Side-chain requirements of a minibinder against an N-acetyltransferase domain protein

The target was an N-acetyltransferase domain-containing protein from the Terrabacteria group, and the sequence used may represent one domain of it.

Target sequence: MRIHFVELKEPACHLVDTFNRWENDPELIPLTRPNQNQSELEKRSLMTLEDLQENLAHHYTYLIYVNEQLVGSMNYMVDPEHLYKKEPGTAWIGITIGEPEARGKGAGYKAIRFLEKQIKTKGLDRIELGVFEFNFPAQKLYKNLGYKEIGRIPDFTYWQGQMWEDIRMEKYMDEI

The binding site spanned helices, strands and loops, combining aromatic and aliphatic side chains with several acidic ones. The binder was a 65-residue minibinder that met this surface mainly with its strands.

Starting design: MIRFRVYRQGDYFEIKLYRRRDGIEETYSAFVPYDPSLRGKTVPVSVQEGTWFKPYPVRIVLEPR

This is the structural model for those sequences.
């Protein structure tokens, strides 16, 4: 498996179409955004080129390629207000492996390792993220990468008839 | 047009964003740890819209549920 990453700084129409396909994928929606009920799970959105431009202005964004195919994206934000721990010098990260053929093959592990290197080079000290209580593969991935649970937000997202927690996890860049 | 409603949900402010664009109604939620000193103040709140976060200025005035 050949994997490489490209920083995305400028929007493009074909990327808008790709991001919309990923954002509206019913297999990803319960994993990648909070939903408060069944109706929210069923909603679909349409991101515009202007929306992508605005999103890129608030995130450091990287495209994920596997065997020369665009399969996902990841990003970080510096010191956002939604942090569980409000320590300056923190990156909040997110990752989506949008193409199903690329999931479960170690791409996420390699992608997060690359993102960590970018964050360290930026001079940040800590990474924080959230993972839903029912997303066991992602929880295992972050544990294998050395992330530790620091708390939970109860009644955070709806899935399969009940409300679930958001598990907040962290890693310090200078640890170990 | 963007509208916010703020509720207390246990140990959190639950902030609901309502937006109508091109005839489509959008609803998003954010959770901010409860802090009574924020009541009546306008604070920046990062709202998750899909896999992206956008900051919004939100006035913290609690709504009845």
């Amino acid at each position: 498996m050949r994997i490489h990453f490209v920083e995305l700084k400028e929007p493009a129409c074909h990327l808008v179409d790709t991001f919309n396909r990923w954002e509206n994928d019913p297999e990803l929606i319960p994993l990648t955004r909070p939903n408060q009920n069944q109706s929210e799970l069923e909603k679909r959105s349409l991101m515009t080129l202007e929306d992508l431009q605005e999103n890129l202005a608030h995130h450091y964004t990287y495209l994920i390629y596997v065997n020369e195919q665009l399969v996902g994206s990841m990003n970080y934000m510096v010191d956002p207000e939604h942090l569980y721990k409000k320590e300056p010098g923190t990156a909040w990260i997110g990752i989506t492996i949008g193409e199903p053929e690329a999931r479960g093959k170690g791409a996420g592990y390699k992608a997060i390792r690359f993102l960590e290197k970018q964050i360290k080079t930026k001079g940040l000290d800590r990474i924080e993220l959230g993972v839903f209580e029912f997303n066991f593969p992602a929880q295992k991935l972050y544990k294998n990468l050395g992330y530790k649970e620091i708390g939970r937000i109860p009644d955070f997202t709806y899935w399969q008839g009940q409300m679930w927690e958001d598990i907040r996890m962290e890693k310090y860049m200078d640890e170990i | 047009m963007i509208r916010f409603r703020v509720y207390r949900q246990g140990d959190y402010f639950e902030i609901k964003l309502y937006r109508r664009r091109d005839g489509i109604e959008e609803t998003y939620s954010a959770f901010v740890p409860y802090d009574p000193s924020l009541r009546g103040k306008t604070v920046p709140v990062s709202v998750q819209e899909g896999t992206w976060f956008k900051p919004y200025p939100v006035r913290i005035v609690l709504e009845p549920r």

In the starting model, strand 5 of the binder placed W52 and F53 among largely hydrophobic target residues, K54 beside the target's acidic D51 and E54, and P55 against its H58. The preceding loop and strands 2 to 4 supplied further contacts. Every structure and effect described here was predicted, and none came from a binding measurement. Each mutant was made from, and compared with, the working design, meaning the best design up to that point.

1. K54->G, in strand 5, was predicted to weaken binding greatly. The lysine had formed salt bridges with target D51 and E54 and had also rested against E54. Glycine has no side chain to do either job, and the mutant could not be placed on the target with confidence. Loss of charge pairing was a plausible cause, perhaps compounded by the flexibility that glycine brings to a strand.

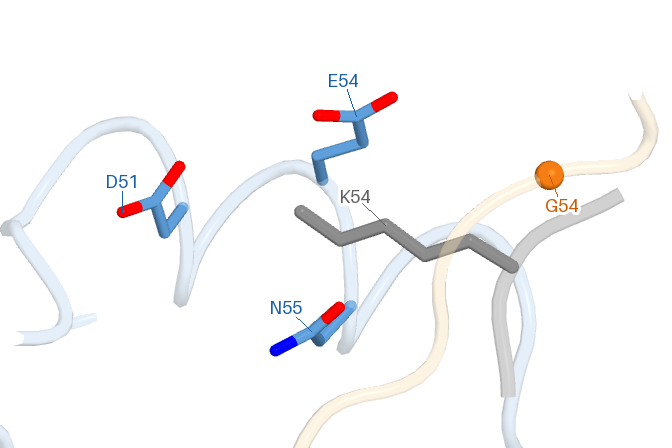
K54->G laid onto the earlier design's pose, with the old residue in gray, the new one in orange and target D51, E54 and N55 in blue. The close-ups each come from a single predicted structure, whose polar contacts are dashed; only those that persist from model to model count as bonds in the text.

2. W52->T, also in strand 5, was expected to reduce affinity. The tryptophan had nestled among target F19, L52, N55, L56, H59 and T61 while hydrogen bonding to E23. With threonine the binder adopted a different pose, in which this residue only grazed target H14. A small branched side chain probably could not fill the space of the indole ring.

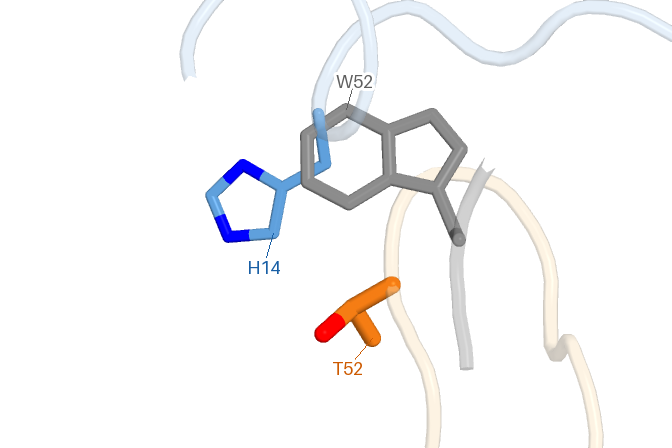
W52->T near target H14, with the old binder laid onto the new pose.

3. For S46->W, in strand 4, the prediction was weaker binding. Serine had lain against target H82, whereas tryptophan lay against target H58, M77, P80 and E81. The broader contact brought no benefit, suggesting that a compact fit at H82 mattered more than the area covered.

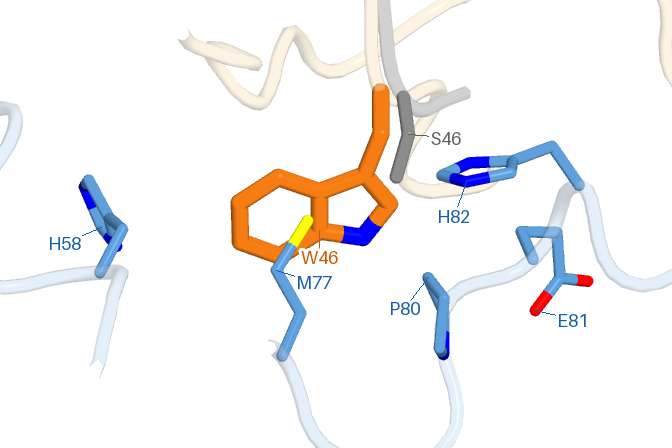
S46->W with target H58, M77, P80, E81 and H82.

4. P44->R, in the same strand, was expected to reduce affinity sharply. Proline had made only glancing contact with target E81, and although arginine might seem a natural partner for that acid, no reliable pose emerged. So slight a contact did not explain the loss; the proline may instead have helped to shape the binder's backbone.

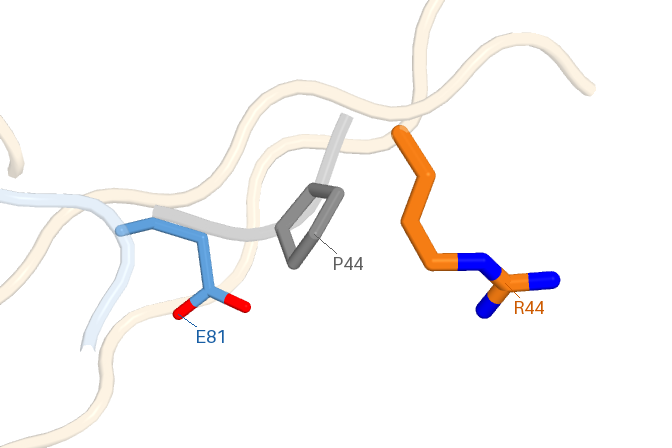
P44->R laid onto the earlier design's pose, beside target E81.

5. T27->S, in strand 3, left predicted affinity about the same. Threonine had just brushed target E40 and K43, while serine formed a hydrogen bond to E40. Surface hydrogen bonds compete with water, which may be why this one added so little. The substitution was not kept.

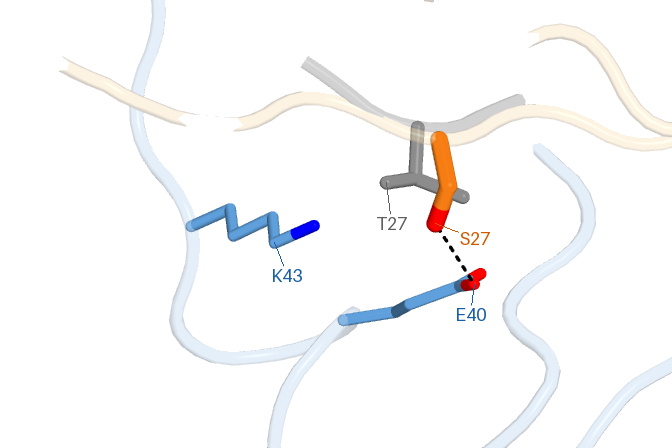
T27->S with target E40 and K43.

6. With K54->Y, in strand 5, binding was predicted to weaken greatly. The salt bridges to target D51 and E54 disappeared, the pose changed, and tyrosine found no lasting partner. Since both glycine and a large aromatic residue fared badly here, the likely requirement was lysine's positive charge and reach toward the acidic helix.

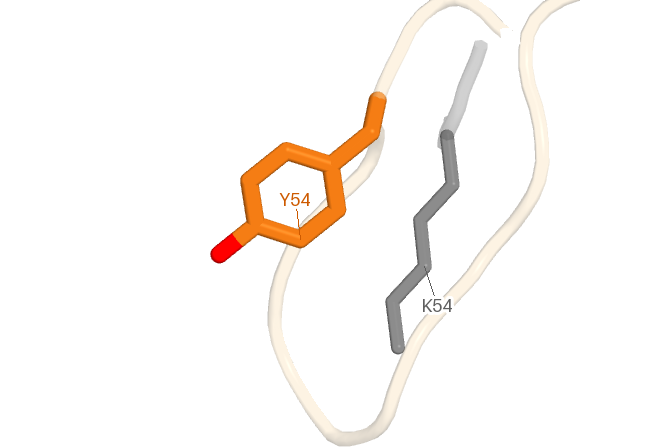
K54->Y, with the old binder laid onto the new pose and no target residue near enough to draw.

7. R21->A, in strand 2, made little difference to expected affinity and was not retained. Arginine's salt bridge to target D51 was lost, alanine made no persistent contact, and binder K54 stopped packing against target E54. Meanwhile binder E26 settled against target K43, and binder S29 hydrogen bonded to target Q36. Those gains may have offset the losses.

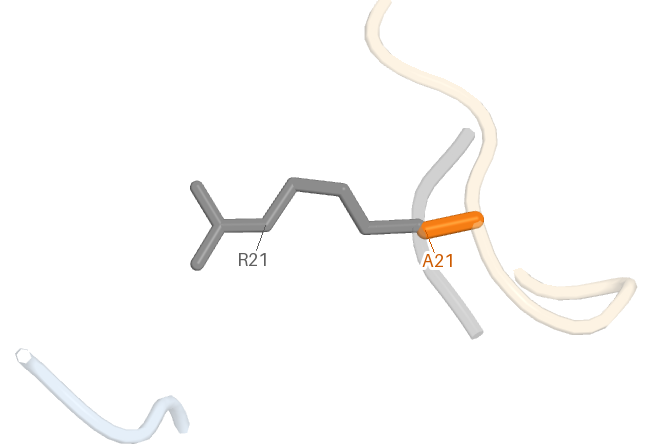
R21->A, with the old binder laid onto the new pose and no target residue within drawing range.

8. F53->P, in strand 5, was predicted to weaken binding. Phenylalanine had contacted target M77, H82 and W92, and its backbone had hydrogen bonded to target H59. Proline preserved that bond and the M77 contact but reached neither H82 nor W92. Binder R21 and K54 also lost their salt bridges to target D51, so the cost probably extended beyond the missing aromatic ring.

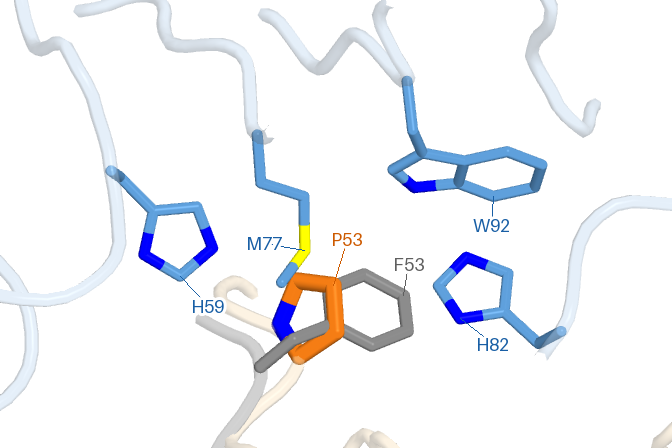
F53->P with target H59, M77, H82 and W92.

9. F53->A, at the same position, was expected to reduce affinity severely. No dependable pose was obtained, so alanine's contacts could not be assigned. Together with the proline mutant, this suggested that the surface formed by target M77, H82 and W92 needed a large side chain, for which a methyl group was a poor replacement.

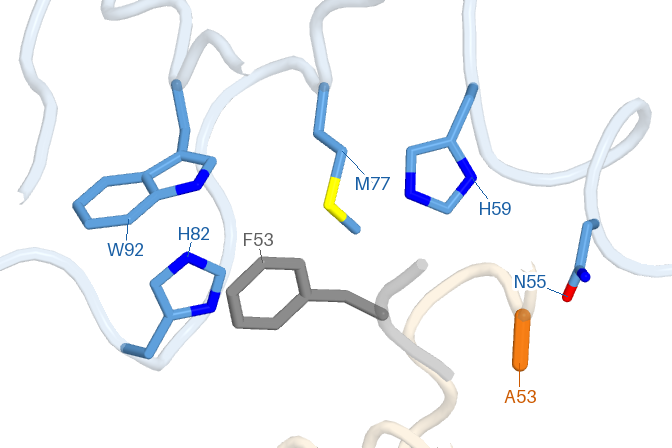
F53->A laid onto the earlier design's pose, with target N55, H59, M77, H82 and W92.

10. T51->Q, in the loop before strand 5, was predicted to strengthen binding greatly. Threonine had touched target E23 and T32, hydrogen bonding to E23 through both side chain and backbone. Glutamine exchanged these contacts for a bond from its backbone to target N75. Elsewhere, binder Q9 and R21 gained hydrogen bonds to the target backbone at D155 and L46, respectively, and binder K16 formed a salt bridge with target E40. The benefit may therefore have come from better seating of the whole binder. This mutant became the working design.

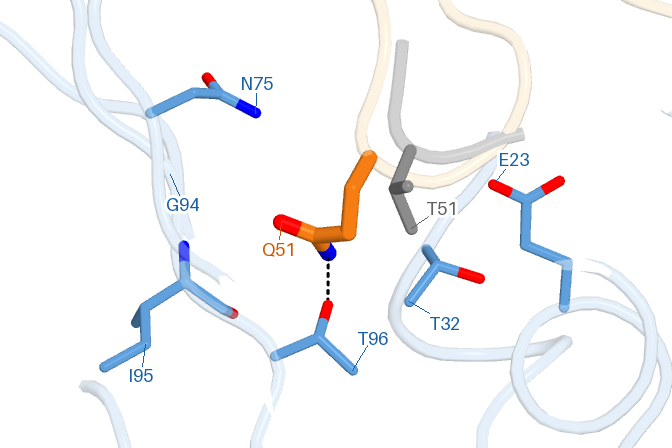
T51->Q with target E23, T32, N75, G94, I95 and T96.

11. S46->Q, in strand 4, was expected to reduce affinity by a large margin. In the new working design, serine both touched target H82 and hydrogen bonded to it; glutamine lay against target E81 instead. Binder W52 gained packing with target E23, but binder R21 and D22 lost their hold on target L46. As with tryptophan, a longer side chain seemed unable to reproduce serine's fit at H82.

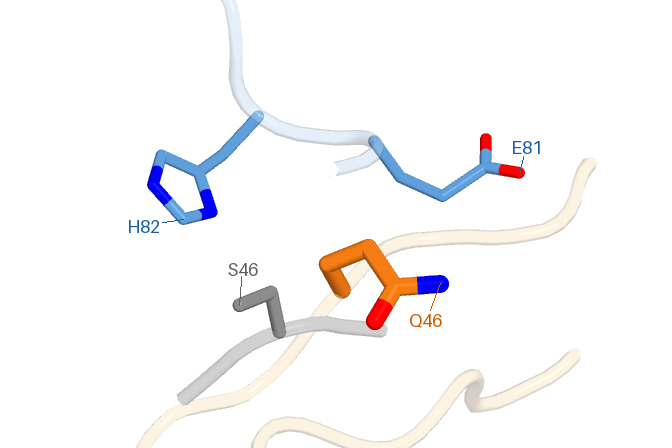
S46->Q with target E81 and H82.

12. Weaker binding was predicted for W52->L, in strand 5. Leucine still reached target F19, M47 and N55, but gave up target L52, L56, H59 and T61 and the hydrogen bond to E23. Contacts elsewhere were reshuffled, with gains for binder S29 and P33 and losses for binder I24, Y28 and S46. Hydrophobicity alone appeared insufficient, as leucine, like threonine, lacked the broad indole ring.

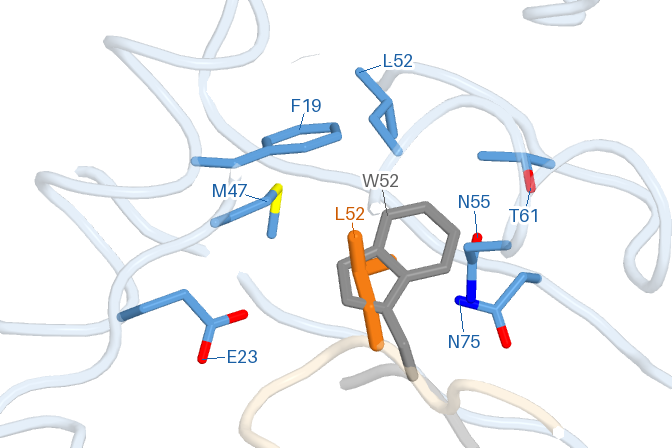
W52->L with target F19, E23, M47, L52, N55, T61 and N75.

13. G50->E, in the loop before strand 5, was predicted to weaken binding markedly. Glycine had shared a backbone-to-backbone hydrogen bond with target T32. Glutamate instead contacted target E23, R33 and S45 and formed a salt bridge with R33. However, binder K16 lost its bridge to target E40, and binder R21 its contacts with target L46. Making room for a side chain here may have disturbed the wider interface.

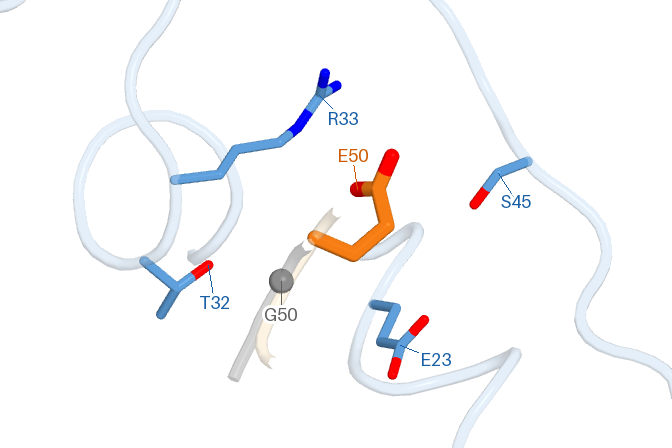
G50->E with target E23, T32, R33 and S45.

14. After P55->H, in strand 5, expected affinity was essentially unchanged. Proline had leaned on target H58, whereas histidine only skimmed target M77, P80 and E81. Binder S29 gained contact with target Q36, and binder K54 lost its packing against target E54. The H58 contact thus seemed dispensable, though the working design kept its proline.

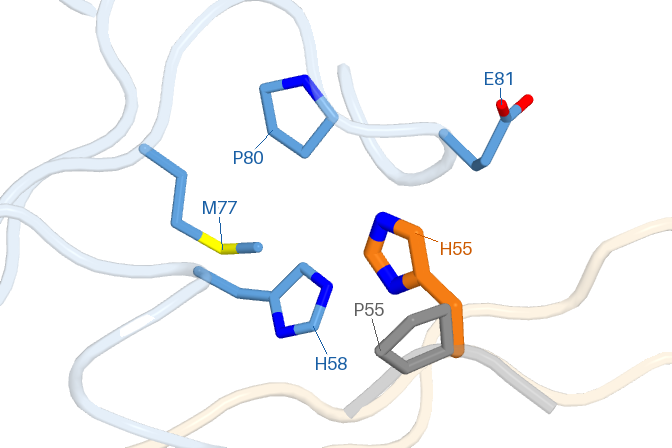
P55->H with target H58, M77, P80 and E81.

15. Q51->D, in the loop before strand 5, was expected to reduce affinity. The backbone hydrogen bond to target N75 was lost, and the binder took up another pose with aspartate against target C13. Aspartate, like the original threonine, is shorter than glutamine, and its charge may also have been unwelcome near target E23.

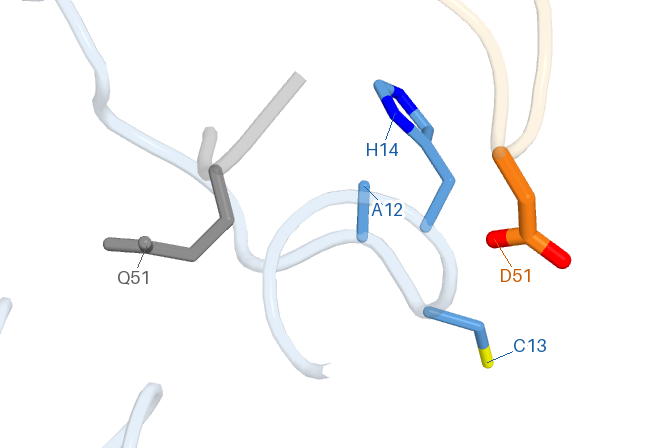
Q51->D with target A12, C13 and H14, the old binder laid onto the new pose.

16. F53->W, in strand 5, was predicted to leave binding much as it was. Tryptophan kept the backbone hydrogen bond to target H59 and the packing with target M77, H82 and W92. Unlike proline and alanine, either aromatic residue apparently covered this surface adequately. Phenylalanine stayed in the working design.

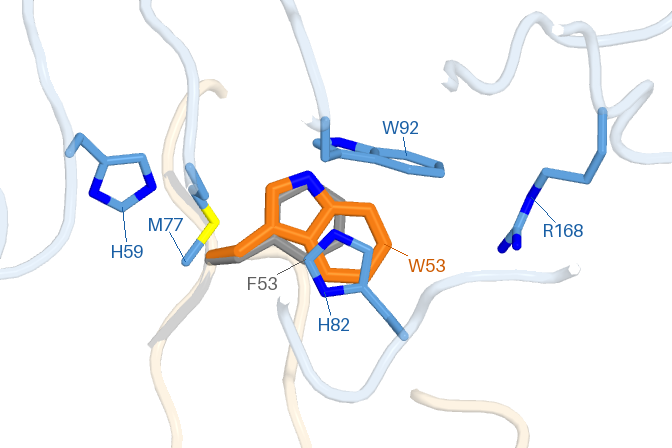
F53->W with target H59, M77, H82, W92 and R168.

17. E14->L, in strand 2, was expected to enhance affinity. Glutamate had scarcely reached target Q36, whereas leucine packed against it, as binder K16 now did too. A nonpolar side chain is less costly to remove from water than a carboxylate, and probably suited the methylene groups of Q36 better. The gain came despite lost contacts from binder I24, T27 and G50 to target R44, K43 and T32, respectively. The substitution was kept.

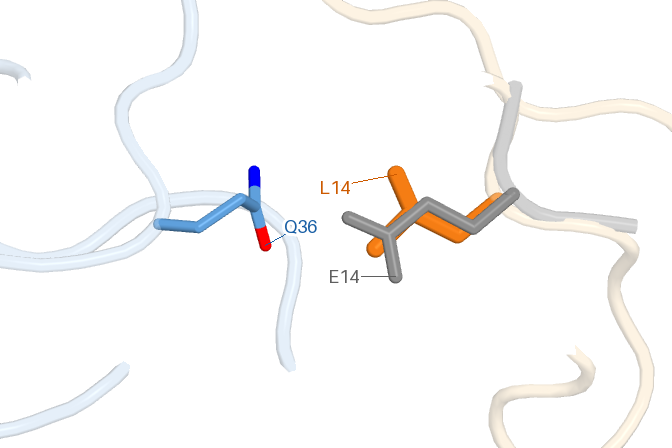
E14->L with target Q36.

The best design overall carried T51->Q and E14->L, and was predicted to bind far more strongly than the starting design, with a confidently modelled interface.

Final design: MIRFRVYRQGDYFLIKLYRRRDGIEETYSAFVPYDPSLRGKTVPVSVQEGQWFKPYPVRIVLEPR

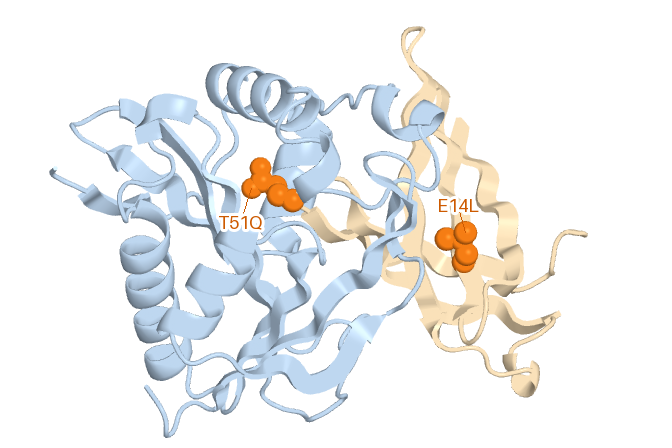
The whole final complex, with the target in pale blue, the binder in pale orange and the side chains from E14->L and T51->Q as orange spheres.

Taken together, the predictions favored an interface centered on binder positions 51 to 54. Position 51 did best with glutamine, which in the final model lay against target F19 and hydrogen bonded to target S73 and, through its backbone, N75. Position 52 called for tryptophan, combining broad packing with a hydrogen bond to target E23. Position 53 needed an aromatic ring, either phenylalanine or tryptophan, against target M77, H82 and W92. Position 54 favored lysine, paired with target D51.

Around this core, the predictions favored leucine at binder position 14 against target Q36, a small serine at 46 beside target H82, proline at 44 and glycine at 50. Binder positions 21, 27 and 55 each tolerated the one substitution tried. The changes to avoid were shrinking either aromatic anchor, removing the charge at 54, enlarging 46, and introducing arginine at 44 or an acid at 50 or 51, even where the new side chain offered contacts of its own.